The site on this DnaD domain-containing protein from Clostridium botulinum posed a problem of mixed chemistry. Nonpolar side chains lay among lysines, arginines and an aspartate, so a binder had to cover a greasy patch without leaving the neighboring charges buried and unpaired. All structures and effects on binding described here were computed, and none has been tested by experiment.

The target sequence was: YINNKEEVSPIEVYQNNIYPMPGVIEIEGINSWSNDLGNELVIYAINIAAKSNVRKWNFIEKILIDWDKNGIKTLNQAKAYSQNRRKGGQKENDRDRTDNTKDEVKYDFSRFGG

The starting design, a 79-residue minibinder, was: SNELLEELKELAKEELKKNGLADEIDDLEEVMEEASEVLAELAEEKPVSREEVVSTVLDIVADKMDGPVLLVAIDALLN

Predicted complex (target, then binder):
């Protein structure tokens, strides 16, 4: 399918925003993460690195690894995850999104905060 | 530029505490000291912008620390 232009490849986004001549490691990493998390998340991580002015694959990969560890699978989840961090203490009941740790998630955070 | 780095360090430390990463603060301080040395050398040649200070810190964090610390630092320092 031809979508509405926002569907550039993650490799093309990397070339445009990070470095025009990615090596084999970067290409294989981008392809592997795109298979696991989808193009949108990989592109979002690339854009974060560009905004951070740290134009390195290692930087992008660490973001992707952390999203994967935290069960973030969609762009909306990644943005919500960042918004929770920026508000810094806004703790309502933000476990409503997905069914990660419904019964006990509250216990985990209360043990850290006191 | 050193004054800015101290401000960014305090911001990042506060965000680590809020995110349950207080155990990472000692390592973050070592990263911030490394960033200070890099920035001091750069500042001998020309003034260092805020964006360059932030990118220097984030680059070293990405190299030396785990992803949760990196994402906390990104959120704290780019906004």

The binder met the target mainly through its third and fourth helices. Helix 3 ran along the target's Asn53, Val54, Lys56 and Phe59. From helix 4, Leu70, Leu71 and Ile74 together covered the target's Ile48, Phe59 and Ile63, Leu78 rested on Ser52, and Asp75 paired with Arg85. Each candidate was built from, and compared with, the best sequence so far, here called the working design.

The first candidate combined Leu70→Lys, at a helix 4 residue lying against the target's Phe59 and Lys62, with Asn79→Ile, at the terminal residue touching its Arg86. The modeling suggested that the pair greatly loosened binding. No reliable complex emerged. A positive charge between an aromatic ring and another lysine was a plausible cause, although the two mutations were not separated.

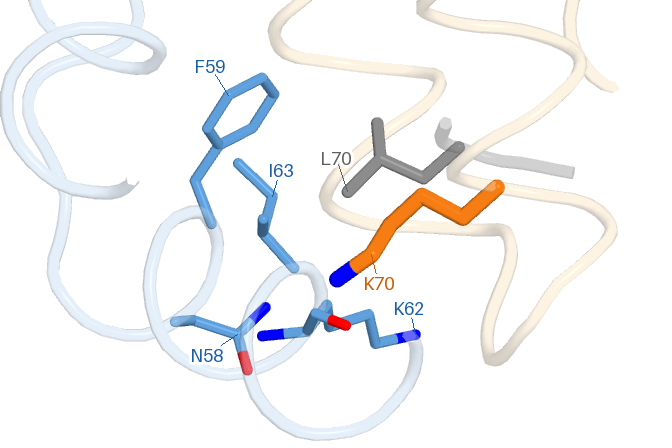
Leu70→Lys overlaid on the earlier pose near the target's Phe59 and Lys62, with the old side chain gray, the new one orange and target residues blue. Dashes in these pictures mark polar contacts in a single prediction; the description keeps to bonds found in a majority of the models.

Asp59→Ser and Ala62→Ser came together in helix 3. Asp59 had touched the target's Val54 and formed a salt bridge with Lys56, while Ala62 had rested on Phe59 and made backbone hydrogen bonds with Asn58 and Lys62. The prediction was a better binder, and this became the working design. Both serines hydrogen-bonded to Lys56, the binder's Asp63 took over the salt bridge, and its Leu58 eased away from Phe59. Small hydroxyl groups seemed to suit this close approach, though neither mutation could be credited alone.

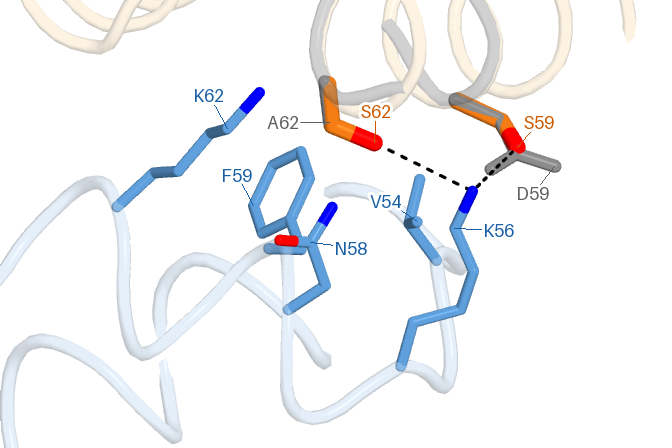
Asp59→Ser and Ala62→Ser beside the target's Val54, Lys56, Asn58, Phe59 and Lys62.

Leu58→Met altered a helix 3 residue that now only grazed the target's Ser52, Val54 and Phe59. Should the binder carry it, affinity was expected to fall sharply. The candidate could not be placed on the target with confidence. Since methionine is also nonpolar, leucine's branched shape may have mattered, perhaps in bracing the binder's own helices.

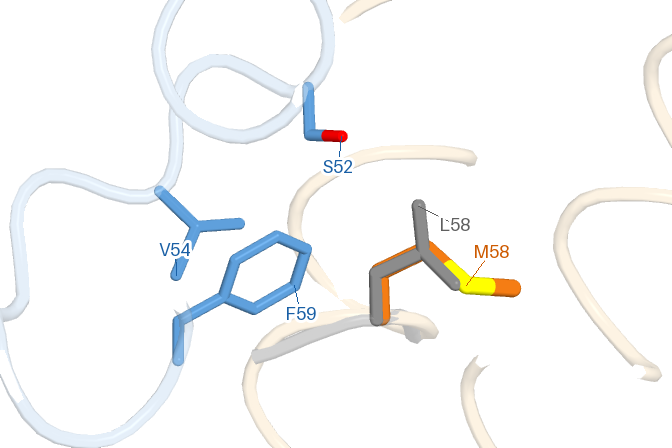
Leu58→Met overlaid on the earlier pose near the target's Ser52, Val54 and Phe59.

Lys13→Ile lay in helix 1, where the lysine had no lasting contact with the target. The modeled complex pointed to much looser binding. Isoleucine made no steady contact either, yet the binder's Asn19 left Arg85, Ser59 left Val54, and Asp75 lost its hydrogen bond to Ser82. How the effect traveled so far was unclear.

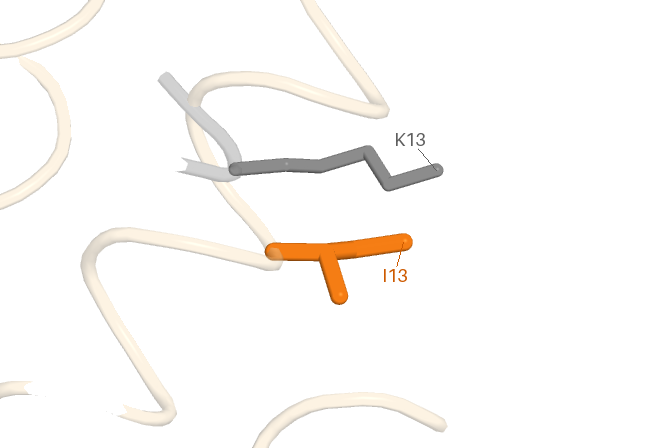
Lys13→Ile, with no target residue close enough to be drawn.

Glu15→Asp shortened a helix 1 side chain that had brushed the target's Arg85 and Arg86. The result was a far worse predicted binder. Aspartate formed a salt bridge with Arg85, but the binder shifted. Its Leu71 reached Tyr81, Leu77 replaced Leu78 on Ser52, and the contacts of Asn19 with Arg85 and Asp75 with Ser82 were lost. The new ion pair apparently came at the expense of the wider fit.

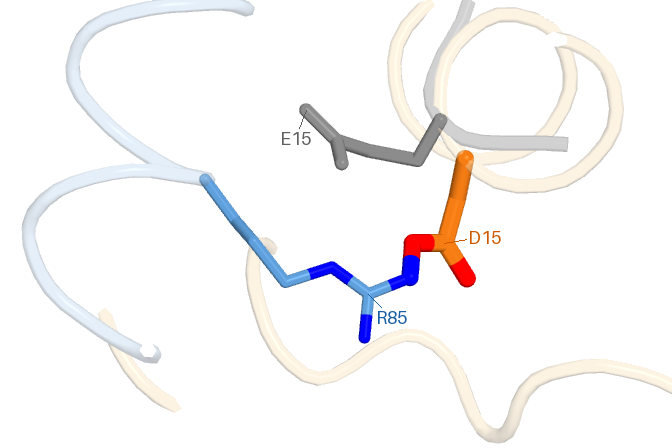
Glu15→Asp and the target's Arg85.

Asn19→Ala, at a helix 1 residue resting on the target's Arg85, was paired with Arg50→Leu, at a helix 3 residue skimming its Gly113. With both in place, affinity was expected to fall. Alanine scarcely reached Arg85, and leucine found no steady partner. Losing the asparagine's contact was a reasonable explanation, but it was not tested alone.

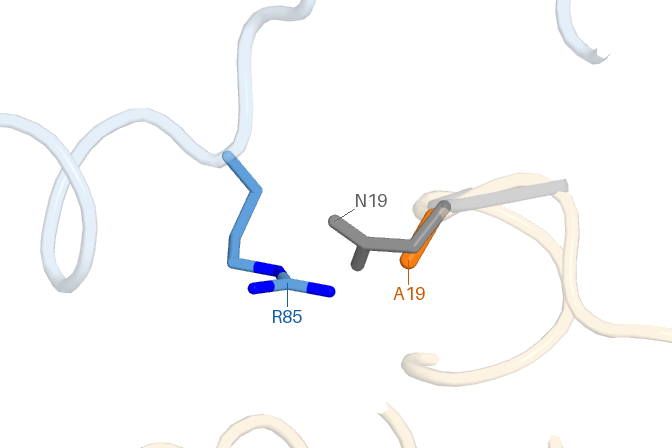
Asn19→Ala and the target's Arg85.

Glu7→Gln, in helix 1 and without steady target contact, accompanied Leu58→Asp, at the leucine bordering the target's Ser52, Val54 and Phe59. The models suggested that binding loosened greatly. They gave no dependable pose. A carboxylate would be costly in such nonpolar surroundings, although a contribution from Gln7 could not be excluded.

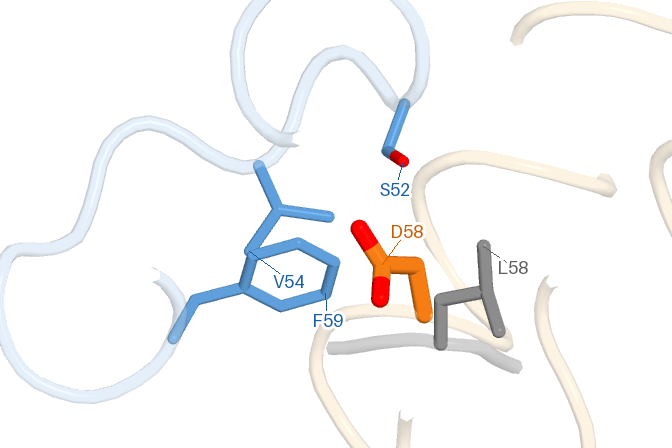
Leu58→Asp overlaid on the earlier pose near the target's Ser52, Val54 and Phe59.

Ser62→Val replaced the helix 3 serine that hydrogen-bonded to the target's Lys56, sat on Phe59, and made backbone hydrogen bonds with Asn58 and Lys62. A much worse binder was predicted. No convincing complex was found. Because alanine and serine had both been accommodated, the branched bulk of valine probably mattered more than the missing hydroxyl.

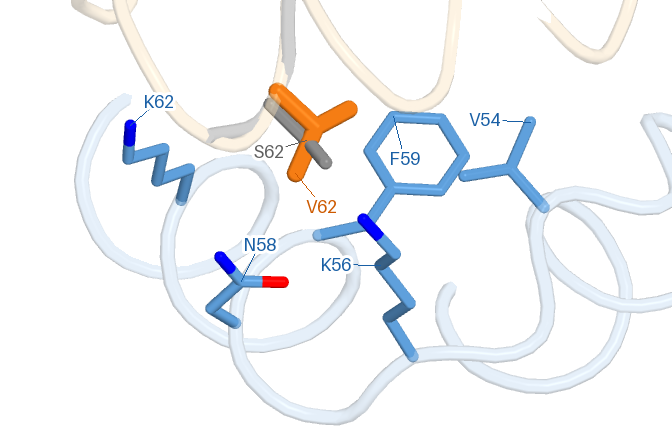
Ser62→Val among the target's Val54, Lys56, Asn58, Phe59 and Lys62.

Leu58→Arg again changed the leucine lying lightly against the target's Ser52, Val54 and Phe59. Were the binder to carry it, its computed affinity would drop steeply. The pose was once more uncertain. Arginine is long and charged, but the similar result with methionine implied a need for leucine's particular fit as well as its nonpolar character.

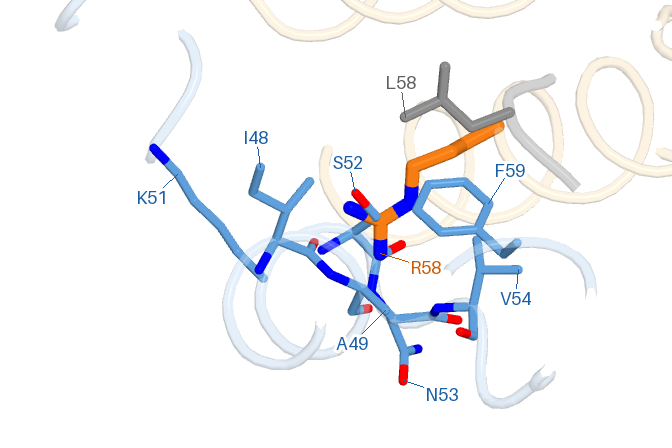
Leu58→Arg overlaid on the earlier pose near the target's Ile48, Ser52, Val54 and Phe59.

Leu71→Pro affected a helix 4 residue nestled against the target's Ile63 and Asp66. The modeled complex indicated far looser binding. The binder moved, proline touched the target's Asp66 and Arg85 but not Ile63, and Asp75 lost its hydrogen bond to Ser82. Reduced cover over Ile63 was a likely cause, perhaps compounded by proline's tendency to distort a helix.

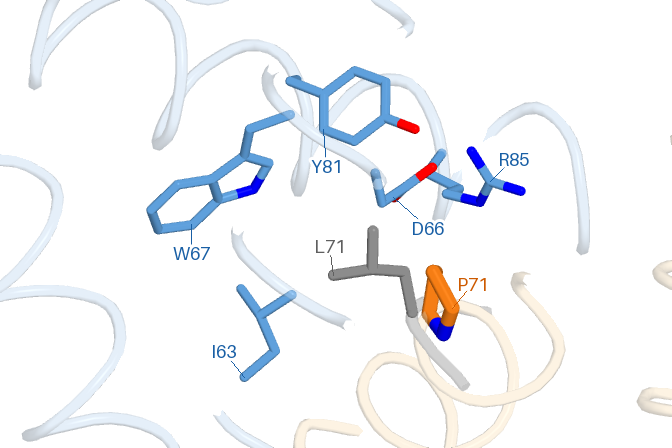
Leu71→Pro near the target's Ile63, Asp66, Tyr81 and Arg85.

Glu51→Gln neutralized a helix 3 residue in faint contact with the target's terminal Phe112, Gly113 and Gly114. It gave a much worse binder in prediction. The modeling settled on no trustworthy arrangement. The charge may have mattered, but such marginal contacts did not explain so large an effect.

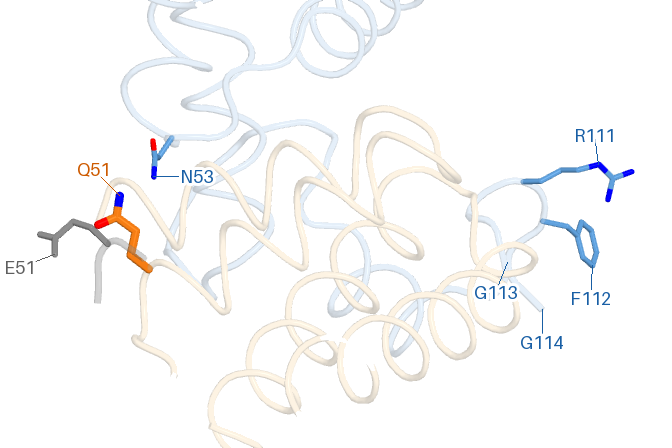
Glu51→Gln near the target's Asn53, Arg111, Phe112, Gly113 and Gly114.

Arg50→Tyr changed the neighboring residue, which had only just reached the target's Gly113. With this mutation, affinity was expected to hold roughly steady, and the working design was retained. Tyrosine had no stable partner, while the binder's Leu71 gained contact with Arg85. Arg50 thus seemed dispensable, which made Asn19→Ala the likelier, though unproven, cause of the earlier paired loss.

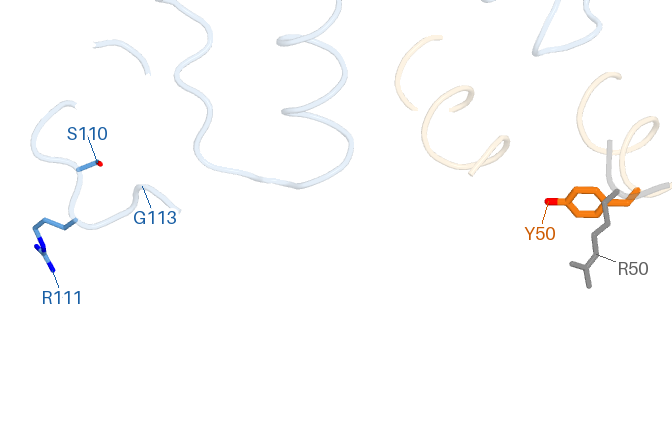
Arg50→Tyr near the target's Ser110, Arg111 and Gly113.

Glu29→Lys reversed a charge in helix 2, at a residue with no persistent target contact. The modeled complex suggested tighter binding, and the mutation was carried forward. The lysine also stayed clear of the target, but the binder's Leu71 now lay against Arg85 and Asp75 against Arp86's side of the site, touching Arg86. Any benefit was presumably indirect, and the contacts did not explain it, since the Leu71 contact had also appeared with Tyr50 to no advantage.

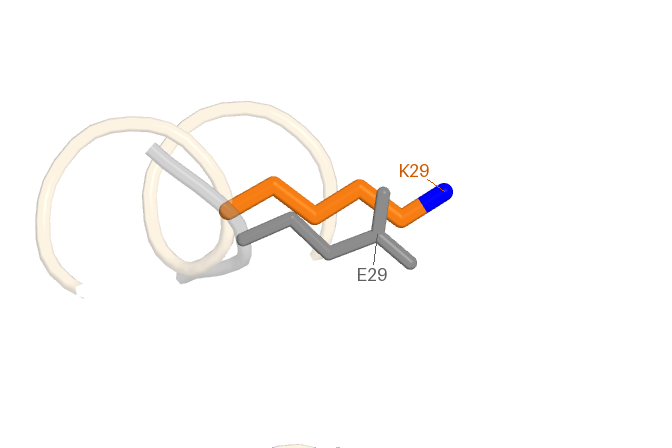
Glu29→Lys, with no target residue near enough to be shown.

Pro68→Lys lay at the start of helix 4, where proline had rested on the target's Asp66. This made a better predicted binder and was adopted into the working design. Lysine barely met that aspartate. The binder's own Asp66, however, formed a salt bridge with the target's Lys69 while approaching the like-charged target Asp66, and Ile74 left Ile48. Removing proline may have freed the adjoining loop to make this ion pair, with the lysine perhaps tempering the repulsion.

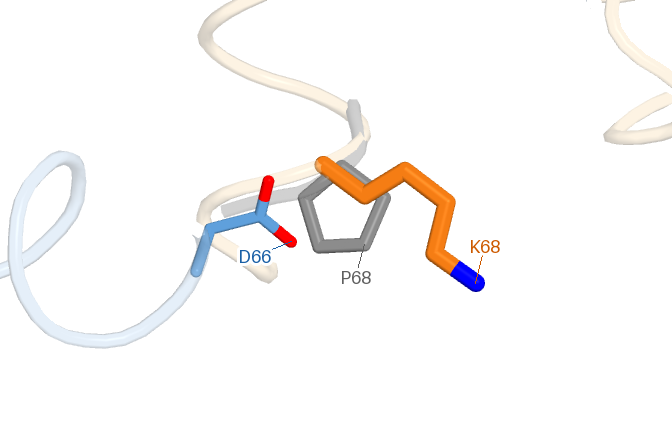
Pro68→Lys and the target's Asp66.

Lys18→His exchanged a helix 1 residue that leaned on the target's Gly88. Should the binder carry histidine there, its predicted affinity would stay about the same, so the working design stood. Histidine preserved the Gly88 contact, although the binder's Asn19 lost a hydrogen bond to the backbone of Arg85. A full positive charge appeared unnecessary at this position.

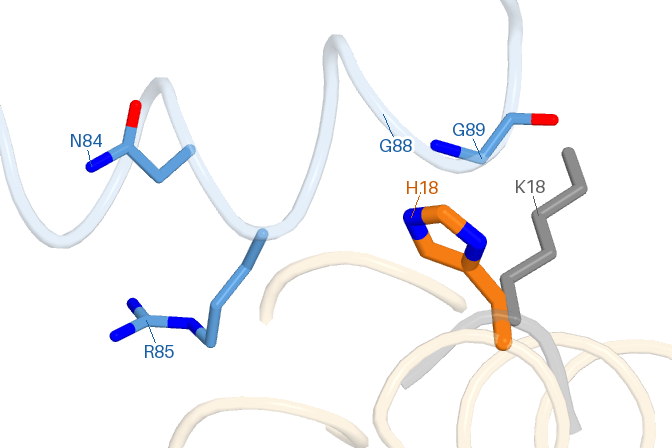
Lys18→His near the target's Asn84, Arg85, Gly88 and Gly89.

Lys18→Asp placed an acid at the same position, where lysine met the target's Gly88. The model suggested that this loosened binding. Aspartate made no sustained contact, and the binder's Leu71 left Arg85, although Ile74 returned to Ile48. Taken with histidine, the result implied that the side chain needed enough bulk to reach Gly88, though the negative charge may also have counted.

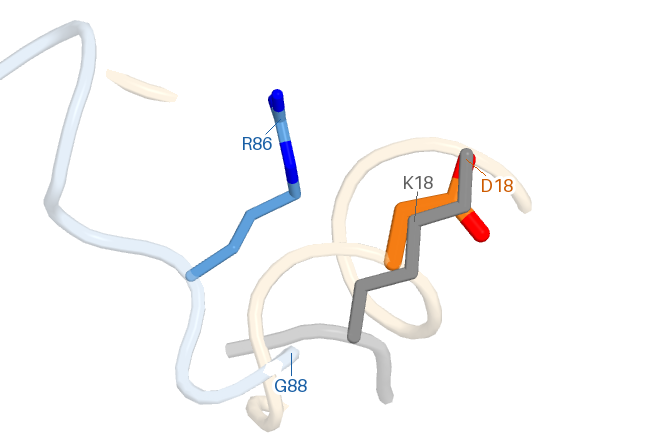
Lys18→Asp near the target's Arg86 and Gly88.

Leu71→Asp replaced the helix 4 leucine that now touched the target's Ile63, Asp66 and Arg85. The calculation gave a worse binder. In a shifted pose, aspartate touched Tyr81, hydrogen-bonded to Ser82 and paired with Arg85, which the binder's Val72 also reached. Meanwhile, Asp75 lost its salt bridge and Asn19 its hydrogen bond with that arginine. As with proline, position 71 had left Ile63, and the new polar contacts apparently did not compensate.

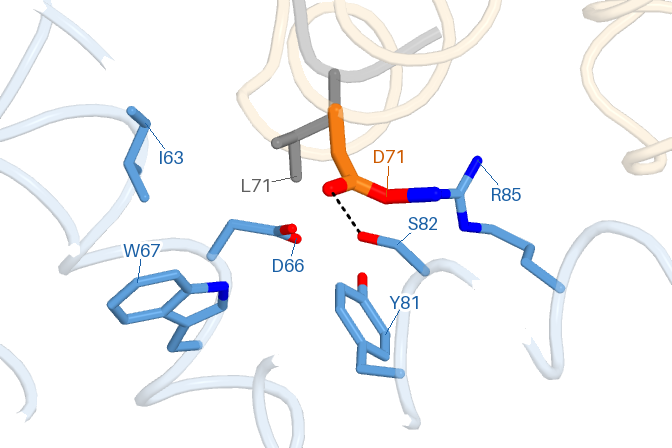
Leu71→Asp among the target's Ile63, Asp66, Tyr81, Ser82 and Arg85.

Leu58→Thr, at the leucine edging the target's Ser52, Val54 and Phe59, was combined with Met65→Tyr, at a loop residue joined to its Lys62 by a backbone hydrogen bond. With both, affinity was expected to fall heavily. No credible pose was obtained. This agreed with the other replacements of Leu58, but the tyrosine might also have disturbed the loop.

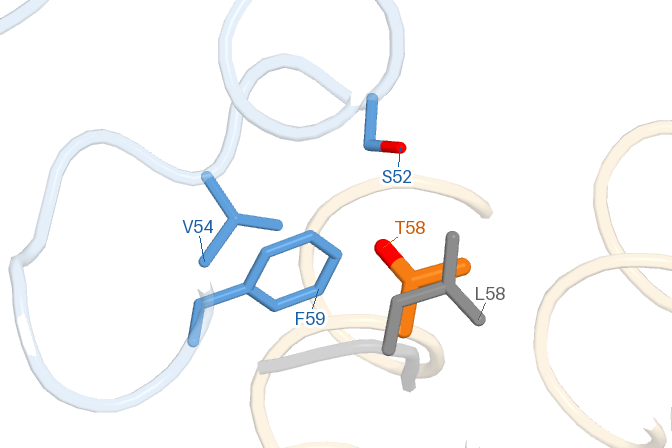
Leu58→Thr overlaid on the earlier pose near the target's Ser52, Val54 and Phe59.

The best design overall therefore carried Glu29→Lys, Asp59→Ser, Ala62→Ser and Pro68→Lys. It was predicted to bind far better than the starting design, and its interface was modeled with confidence.

Its sequence was: SNELLEELKELAKEELKKNGLADEIDDLKEVMEEASEVLAELAEEKPVSREEVVSTVLSIVSDKMDGKVLLVAIDALLN

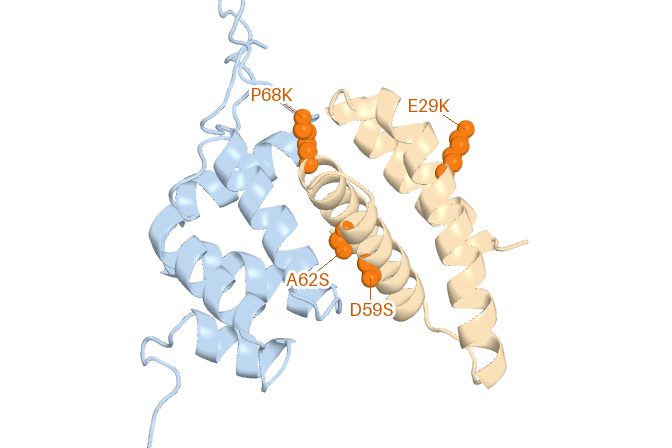
The final complex, with the target pale blue, the binder pale orange and the side chains that differ from the start as orange spheres.

The predictions favored a nonpolar center on helix 4, with the binder's Leu70 and Ile74 on the target's Phe59, Leu71 on Ile63, and Leu78 on Ser52. On helix 3 they favored a small residue at position 62, with Ser59 and Asp63 engaging the target's Lys56 and the backbone near positions 62 and 65 free to hydrogen-bond to its Asn58 and Lys62. At the rim, the preferred design paired its Asp66 with the target's Lys69 and its Asp75 and Asn19 with Arg85, while lysine or histidine at position 18 reached Gly88. Lysine was also preferred at binder positions 29 and 68, probably for indirect reasons.

The models argued against valine at position 62, proline or aspartate at 71, aspartate at 18 and, less certainly, a charge at 70. They also discouraged the tested changes to Leu58, Lys13, Glu15 and Glu51, although these residues touched the target little or not at all. Added salt bridges were predicted to be a poor bargain when the binder shifted and gave up established contacts to make them.